Nanobody substitutions at the surface of a bacterial PCP reductase family protein

The site on this bacterial PCP reductase family protein posed a problem of mixed chemistry. Its largely helical surface placed aromatic and aliphatic side chains, which favor burial, alongside arginines, whose charges need water or polar partners.

Target sequence: MELVRGTLVQQRDPEPAPADVRAAAPVWTAEASQRLERVPEFVRPMARQAIERYATEQGYREITVRVVDEARARYMP

Starting nanobody (VHH) sequence: QVQLVETGGGLVQPGGSLRLSCTASGFTSKGPLLTWYRQAPGKQRELVAVIDNADGSTNYTDSVRGRFTISRDNTKNMVYLQMNSLKPEDTAVYYCNVGFSTSWGQGTQVTVSS

In silico complex, binder last:
């Protein structure tokens, strides 16, 4: 059903997602995806997975540039 | 502060092996990725190996694939790089890191003599 998900993605703290049919993967903004291109190509899939894991642990449903930067800072205090 | 201490470098003949070790301190939680980089004279630092701390998966740049192995020991906060079949082009200062941090240790020199 096309109305299962909202069409609005906003810059706010992601809400924790329960396990659902979408596998609860966080949504990346275009700017966050572009920030990921700064890492070498051969590790981008691993970096993406790691950032998504961080976002899920924090309860974020949306991955913004801020979330990407938080993931980096959290792992390098 | 994050502190990274790389050891195990040295002079080795082509075809030889070395095992690099990295001790990381100042981290309050483990990062999801642990990495090794190298920097040859006059070149930019390049990422050569990565291990995902969560599931143990690894990847390598093509120039070292099949010859280098990254591993970790989380009980000791240690990261290793086993380097086999070394070539003169592997000569560089090697650095470990957590994720893609811009904080660096002093590195350890690996020299493959010709």
């Amino acid at each position: 059903m096309e109305l299962v998900r909202g069409t609005l993605v906003q810059q706010r703290d992601p809400e924790p997602a329960p396990a659902d049919v979408r596998a609860a993967a966080p949504v990346w903004t275009a700017e966050a995806s572009q920030r990921l291109e700064r890492v070498p190509e051969f590790v981008r899939p691993m970096a993406r997975q790691a950032i998504e894991r961080y976002a899920t642990e924090q309860g974020y449903r949306e991955i913004t540039v801020r979330v990407v930067d938080e993931a980096r800072a959290r792992y390098m205090p | 502060q994050v502190q990274l201490v790389e050891t195990g470098g040295g002079l080795v003949q082509p075809g030889g092996s070395l095992r690099l070790s990295c001790t990381a301190s100042g981290f309050t939680s483990k990062g999801p990725l642990l990495t090794w980089y190298r920097q040859a004279p006059g070149k930019q630092r390049e990422l050569v190996a990565v291990i995902d701390n969560a599931d143990g998966s690894t990847n390598y740049t093509d120039s070292v694939r099949g010859r280098f192995t990254i591993s970790r020991d989380n009980t000791k906060n240690m990261v290793y790089l086993q380097m086999n079949s070394l070539k003169p082009e592997d000569t560089a200062v090697y650095y470990c890191n957590v994720g893609f941090s811009t904080s660096w240790g002093q590195g350890t020199q690996v020299t493959v003599s010709s």

All structures and outcomes described here were computed, and none was measured. Residues were numbered sequentially along each chain, without an antibody numbering scheme.

In the starting model, binder residues Leu47, Val50, Asn59 and Thr61 covered a patch formed by target Phe42, Val43 and Met46. Binder Asp52 made a salt bridge with target Arg53, and binder Pro32 rested on target Tyr75. Each mutant was made from the best design so far, called the parent, and every substitution was in the binder.

(1) The mutant with glutamine in place of Phe100 in CDR3, modelled with the target, was seemingly a stronger binder. Phenylalanine had lain against target Val43, whereas glutamine found no lasting partner, and binder Ala54 also lost contact with target Arg53. These losses did not explain the improvement. The mutant became the parent.

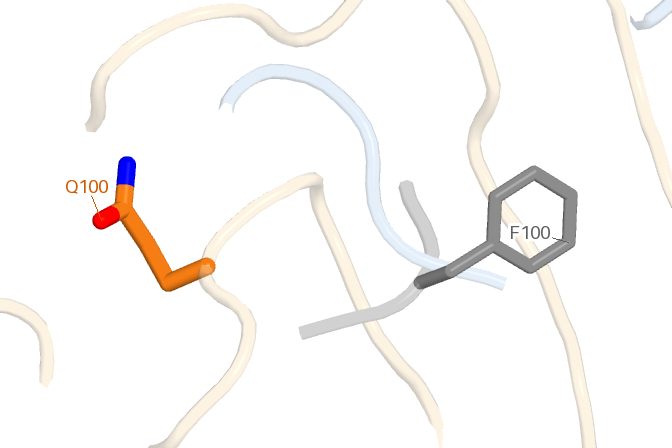
Glutamine (orange) in place of Phe100 (gray), with the old binder laid onto the new pose and no target residue (blue in other close-ups) near enough to draw. Dashes in these pictures mark polar contacts in a single prediction; a bond that most other predictions lack is treated as absent in the text.

(2) Asparagine in place of Lys30 and tyrosine in place of Gly31 in CDR1, together with lysine in place of Gly99 in CDR3, made for a better predicted binder. Both glycines had only grazed the target. Tyr31 now packed against target Tyr75, and Lys99 lay along Arg74, Tyr75 and Met76, while Asn30 merely brushed Tyr75. Binder Leu33 also reached target Pro77, and binder Gln100 formed main-chain hydrogen bonds with target Arg72 and Met76. The added side chains plausibly settled both loops against the target's C-terminal segment, although this mutant could not separate their contributions. All three substitutions were carried forward.

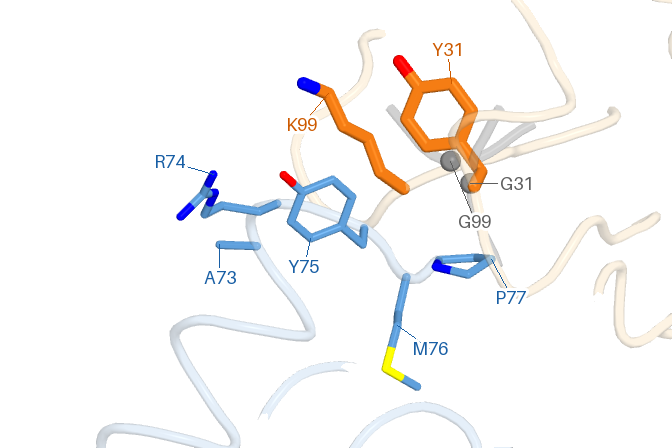
Lysine in place of Gly99 and tyrosine in place of Gly31, with target residues Ala73 through Pro77.

(3) Once tyrosine stood in place of Val98 in CDR3, predicted affinity was lower. Like valine, tyrosine made only glancing contact with target Tyr75, Met76 and Pro77. Its neighbor Lys99, however, came off target Arg74 and Tyr75, and binder Gln100 lost its hydrogen bond to Arg72 while gaining contact with Pro77. The larger ring apparently disturbed the loop without adding packing of its own. The parent was kept.

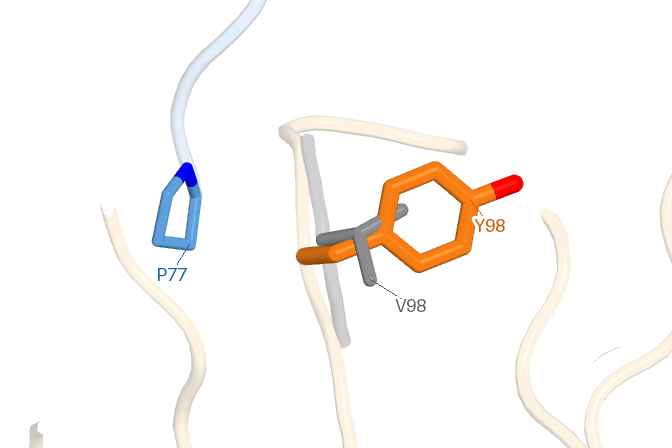
Tyrosine in place of Val98, with target Pro77.

(4) The next substitution was glutamate in place of Leu33 in CDR1: predicted binding worsened greatly. Leucine had nestled among target Met46, Ala50 and Pro77, and the mutant could not be placed reliably on the target. A carboxylate would probably be costly to bury among these nonpolar groups, which offer nothing to offset its charge. Leu33 was retained.

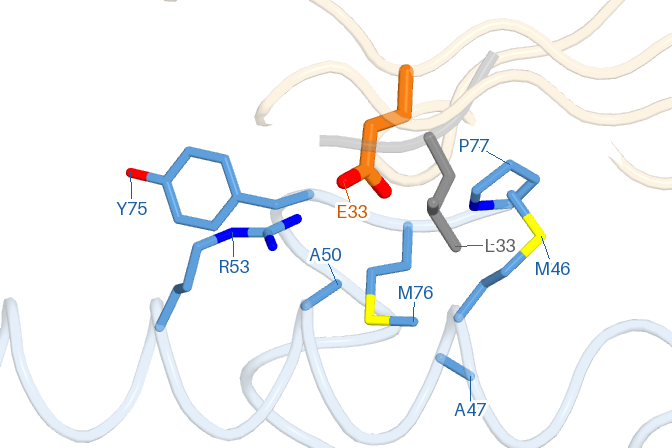
Glutamate in place of Leu33, laid onto the parent's pose, with target residues including Met46, Ala50 and Pro77.

(5) The mutant with asparagine in place of Leu33, modelled in the complex, appeared to be a far weaker binder. Again no dependable pose emerged, and the parent stood. Asparagine is neutral and close to leucine in size, so charge alone could not account for both results. The patch around target Met46 and Ala50 seemed to require a nonpolar partner.

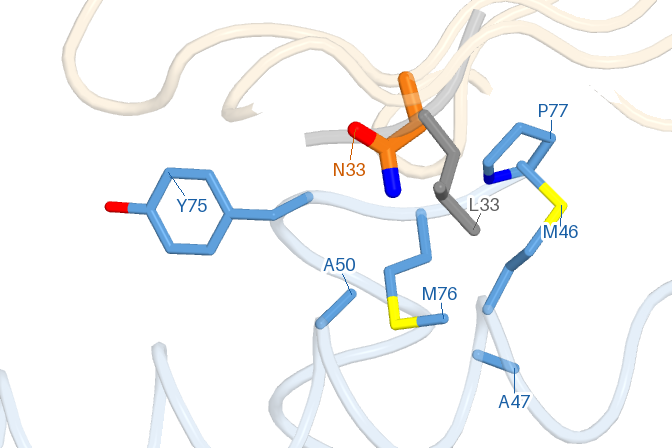
Asparagine in place of Leu33, overlaid on the parent's pose, with target residues including Met46, Ala50 and Pro77.

(6) Tyrosine in place of Ile51 in CDR2, with methionine in place of Lys99 and tryptophan in place of Gln100 in CDR3, made for a much worse predicted binder. Position 99 moved from target Arg74, Tyr75 and Met76 to Val39 and Val43. Trp100 packed against the target's Ala47, Ile51, Arg72 and Tyr75 but lacked the main-chain hydrogen bonds of Gln100, and binder Leu33 and Thr35 both left target Pro77. The new hydrophobic contacts apparently did not compensate, although no single substitution could be blamed from this mutant alone. None was kept.

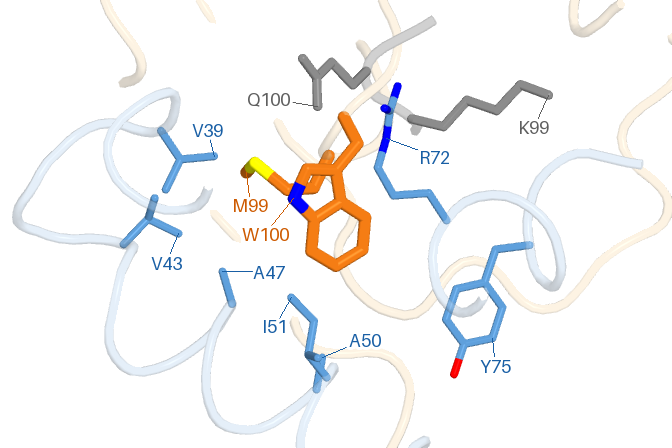
Tryptophan in place of Gln100 and methionine in place of Lys99, with the old binder laid onto the new pose and target residues including Val39, Val43, Arg72 and Tyr75.

(7) With glycine back in place of Lys99, computed affinity was much lower. Packing along target Arg74, Tyr75 and Met76 gave way to faint contact with Met76 and Pro77, and binder Gln100 lost both main-chain hydrogen bonds. This reversion isolated one substitution from the second mutant. It suggested that the long lysine side chain both covered the target and held the adjacent backbone in register. Lys99 stayed.

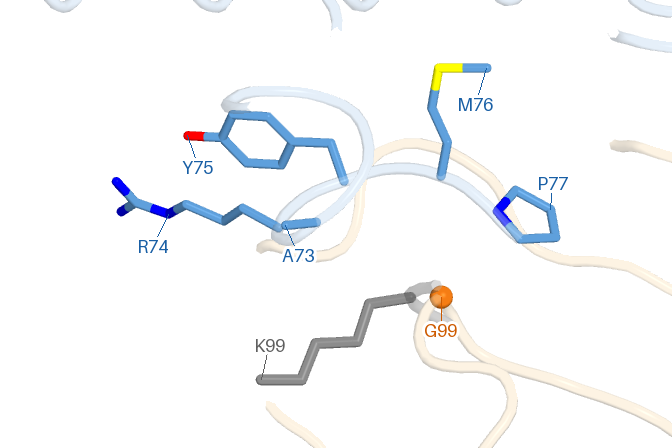
Glycine in place of Lys99, with target residues Ala73 through Pro77.

(8) Another reversion put phenylalanine in place of Gln100: modelled binding worsened sharply. The parent's backbone at this position had bonded to target Arg72 and Met76, whereas the mutant had no reliable pose. Phenylalanine has the same backbone groups, so the effect was presumably indirect, perhaps through a ring that this loop arrangement could not accommodate. As in the first mutant, glutamine was preferred, and it was retained.

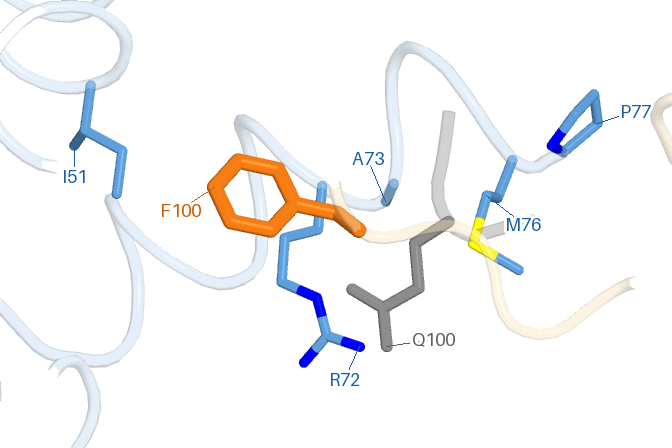
Phenylalanine in place of Gln100, with target Ile51, Arg72, Ala73, Met76 and Pro77.

(9) The mutant with tyrosine in place of Leu33 was, as modelled, a much weaker binder. The nanobody adopted a different pose, with Tyr33 against target Pro40 and Phe42 instead of Met46, Ala50 and Pro77. The ring was probably too large for the space leucine had filled. Together with the two polar replacements, this pointed to a need for both nonpolar character and moderate size. The parent was unchanged.

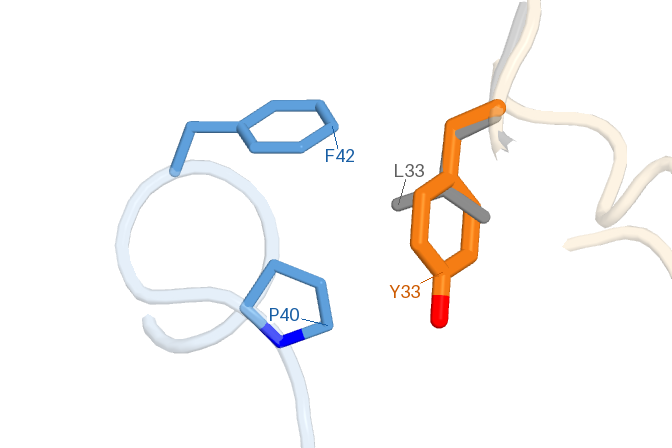
Tyrosine in place of Leu33, with the old binder laid onto the new pose and target Pro40 and Phe42 drawn.

(10) Tyrosine in place of Ile51, this time alone, made for a far worse predicted binder. Isoleucine had only skimmed target Met46, yet the mutant could not be positioned with confidence. Lost contact hardly explained so large an effect, and Ile51 may instead have supported the shape of CDR2. This substitution could also have accounted for the sixth mutant's decline, leaving the effects of Met99 and Trp100 unresolved. It was discarded.

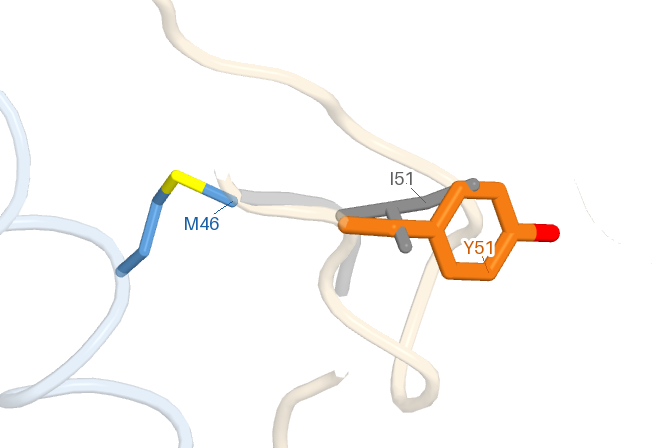
Tyrosine in place of binder Ile51, laid onto the parent's pose, with target Met46.

(11) Once CDR2 carried proline in place of Val50, histidine in place of Ile51 and isoleucine in place of Asp52, expected affinity was far lower. In the parent, Val50 had covered target Val43 and Met46, and Asp52 had paired with target Arg53. The mutant gave no trustworthy complex. Proline can disrupt a strand and isoleucine cannot form a salt bridge, but the three effects were not separable. The parent was kept.

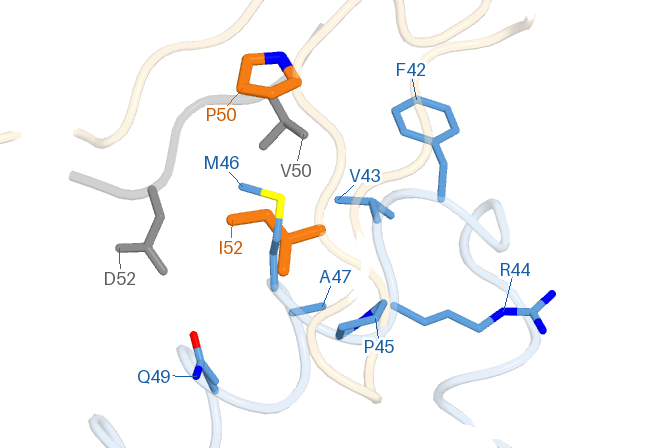
Isoleucine in place of Asp52 and proline in place of Val50, overlaid on the parent's pose, with target residues including Phe42, Val43 and Met46.

(12) Tyrosine in place of Asp52 was examined next: predicted binding deteriorated greatly. The substitution removed the carboxylate that had paired with target Arg53, and the mutant's placement was uncertain. Both replacements tried here were consistent with a need for that charge pair, though added bulk may also have mattered. Asp52 was retained.

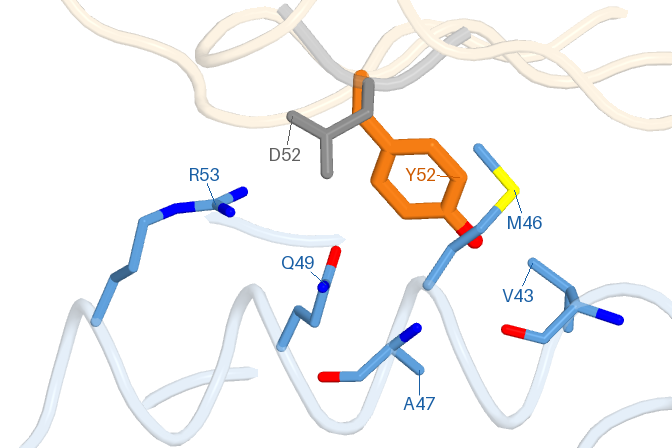
Tyrosine in place of Asp52, laid onto the parent's pose, with target residues including Met46, Gln49 and Arg53.

(13) The mutant with alanine in place of Pro32 in CDR1, modelled with the target, was seemingly a stronger binder. Proline had rested against target Ala50 and Tyr75, whereas alanine formed a backbone-to-backbone hydrogen bond with Tyr75. Binder Leu33 shifted from target Pro77 to Met76, and binder Lys99 gained contact with target Ala73. Alanine has the amide hydrogen that proline lacks and a less constrained backbone, either of which could have allowed the new bond. This mutant became the parent.

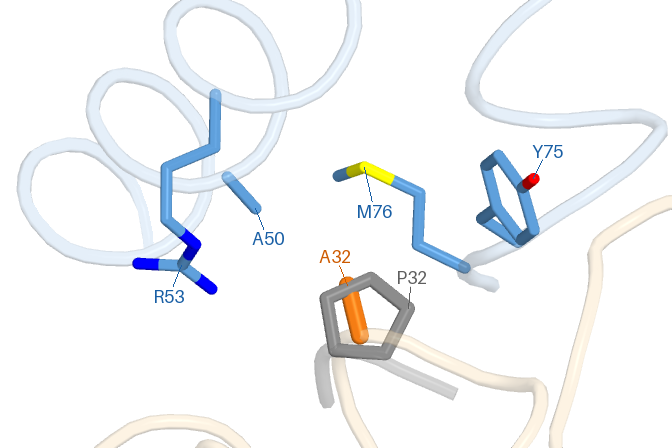
Alanine in place of Pro32, with target Ala50, Arg53, Tyr75 and Met76.

(14) Isoleucine in place of Thr28 in CDR1, with alanine in place of Asn53 and threonine in place of Asp55 in CDR2, made for a worse predicted binder. None of the original residues had steadily touched the target, and of the new ones only Thr55 brushed it, at Arg53. Elsewhere, binder Leu47 lost target Pro40 and binder Asn97 lost target Pro77, while binder Leu33 picked up packing with target Met46. The cost seemed indirect and could not be assigned to one substitution. All three were dropped.

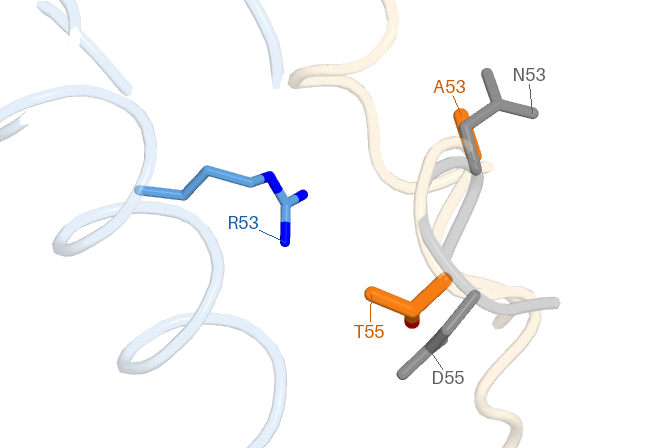
Threonine in place of Asp55 and alanine in place of binder Asn53, with target Arg53.

(15) With lysine in place of Ala54 in CDR2, predicted affinity was essentially unchanged. Both residues packed against target Arg53. The flexible lysine may have kept its charge in solvent, away from the arginine, bringing neither a clear penalty nor a benefit. The parent was retained.

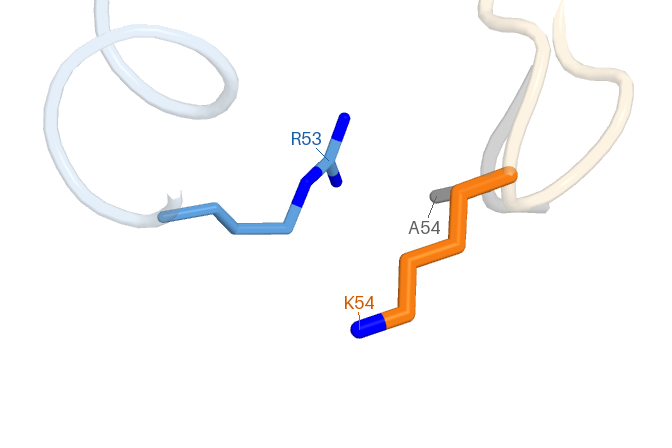
Lysine in place of Ala54, with target Arg53.

(16) Alanine in place of binder Asn53 was then examined alone: computed binding worsened greatly. Neither side chain held a contact with the target, but binder Tyr31 now met target Arg53 and Glu57, hydrogen bonding to the latter. Hydrogen bonds from binder Ala32 to target Tyr75 and from binder Ser101 to target Ala73 disappeared, as did the contact of binder Asn97 with target Pro77. Asn53 may have helped to organize the loops, although the contacts did not explain why the fourteenth mutant, which shared this substitution, suffered less. The substitution was not kept.

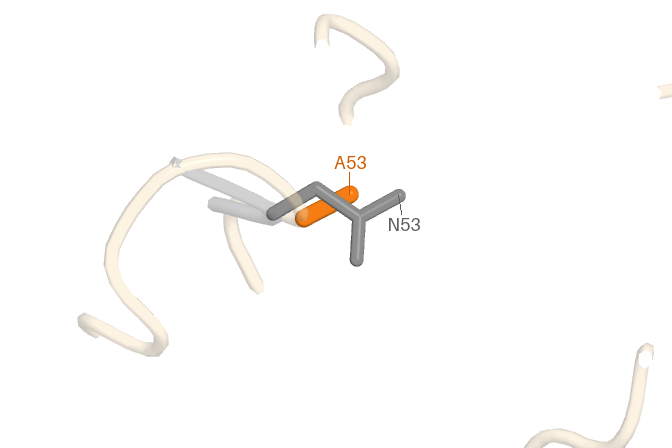
Alanine in place of binder Asn53, with no target residue near enough to draw.

The best design overall was the thirteenth mutant, which had a confidently modelled interface and was predicted to bind far better than the starting nanobody. It differed from the start by carrying Asn30, Tyr31, Ala32, Lys99 and Gln100.

Final sequence: QVQLVETGGGLVQPGGSLRLSCTASGFTSNYALLTWYRQAPGKQRELVAVIDNADGSTNYTDSVRGRFTISRDNTKNMVYLQMNSLKPEDTAVYYCNVKQSTSWGQGTQVTVSS

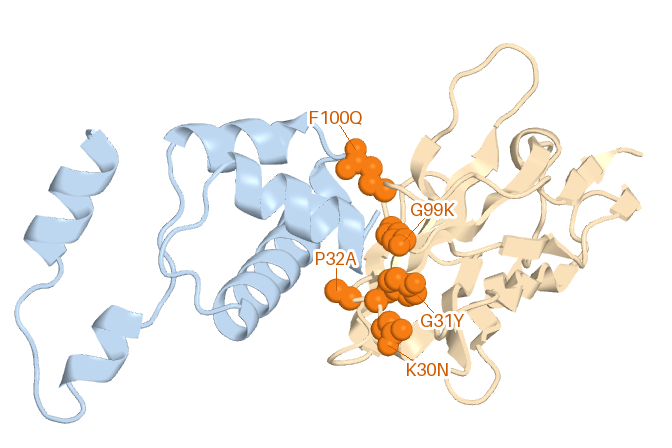
The whole final complex, with the target pale blue, the binder pale orange and the side chains that differ from the start as orange spheres.

The predictions favored a binder that engaged three parts of this target. At the nonpolar patch of target Pro40, Phe42, Val43 and Met46, aliphatic Leu47 and Val50 supplied packing, joined by Thr61 and a hydrogen bond from Asn59, although none of these was varied alone. At target Arg53, the predictions favored a short acidic side chain at binder position 52, while position 54 accepted alanine or lysine. Along target Arg72 to Pro77, they favored a long side chain such as lysine at binder position 99, and main-chain hydrogen bonding through alanine at 32 and glutamine at 100. Binder Tyr31 added packing there, though its contribution was never isolated. Binder position 33, lying against target Ala50 and Met76, called for a medium-sized aliphatic residue such as leucine.

In the binder, the predictions disfavored polar, charged or bulky aromatic residues at 33, proline at 32, glycine at 99, phenylalanine at 100, and tyrosine at 51, 52 or 98. They also favored preserving Ile51, Asn53 and Val98, which had little or no contact with the target but appeared to support the residues that did.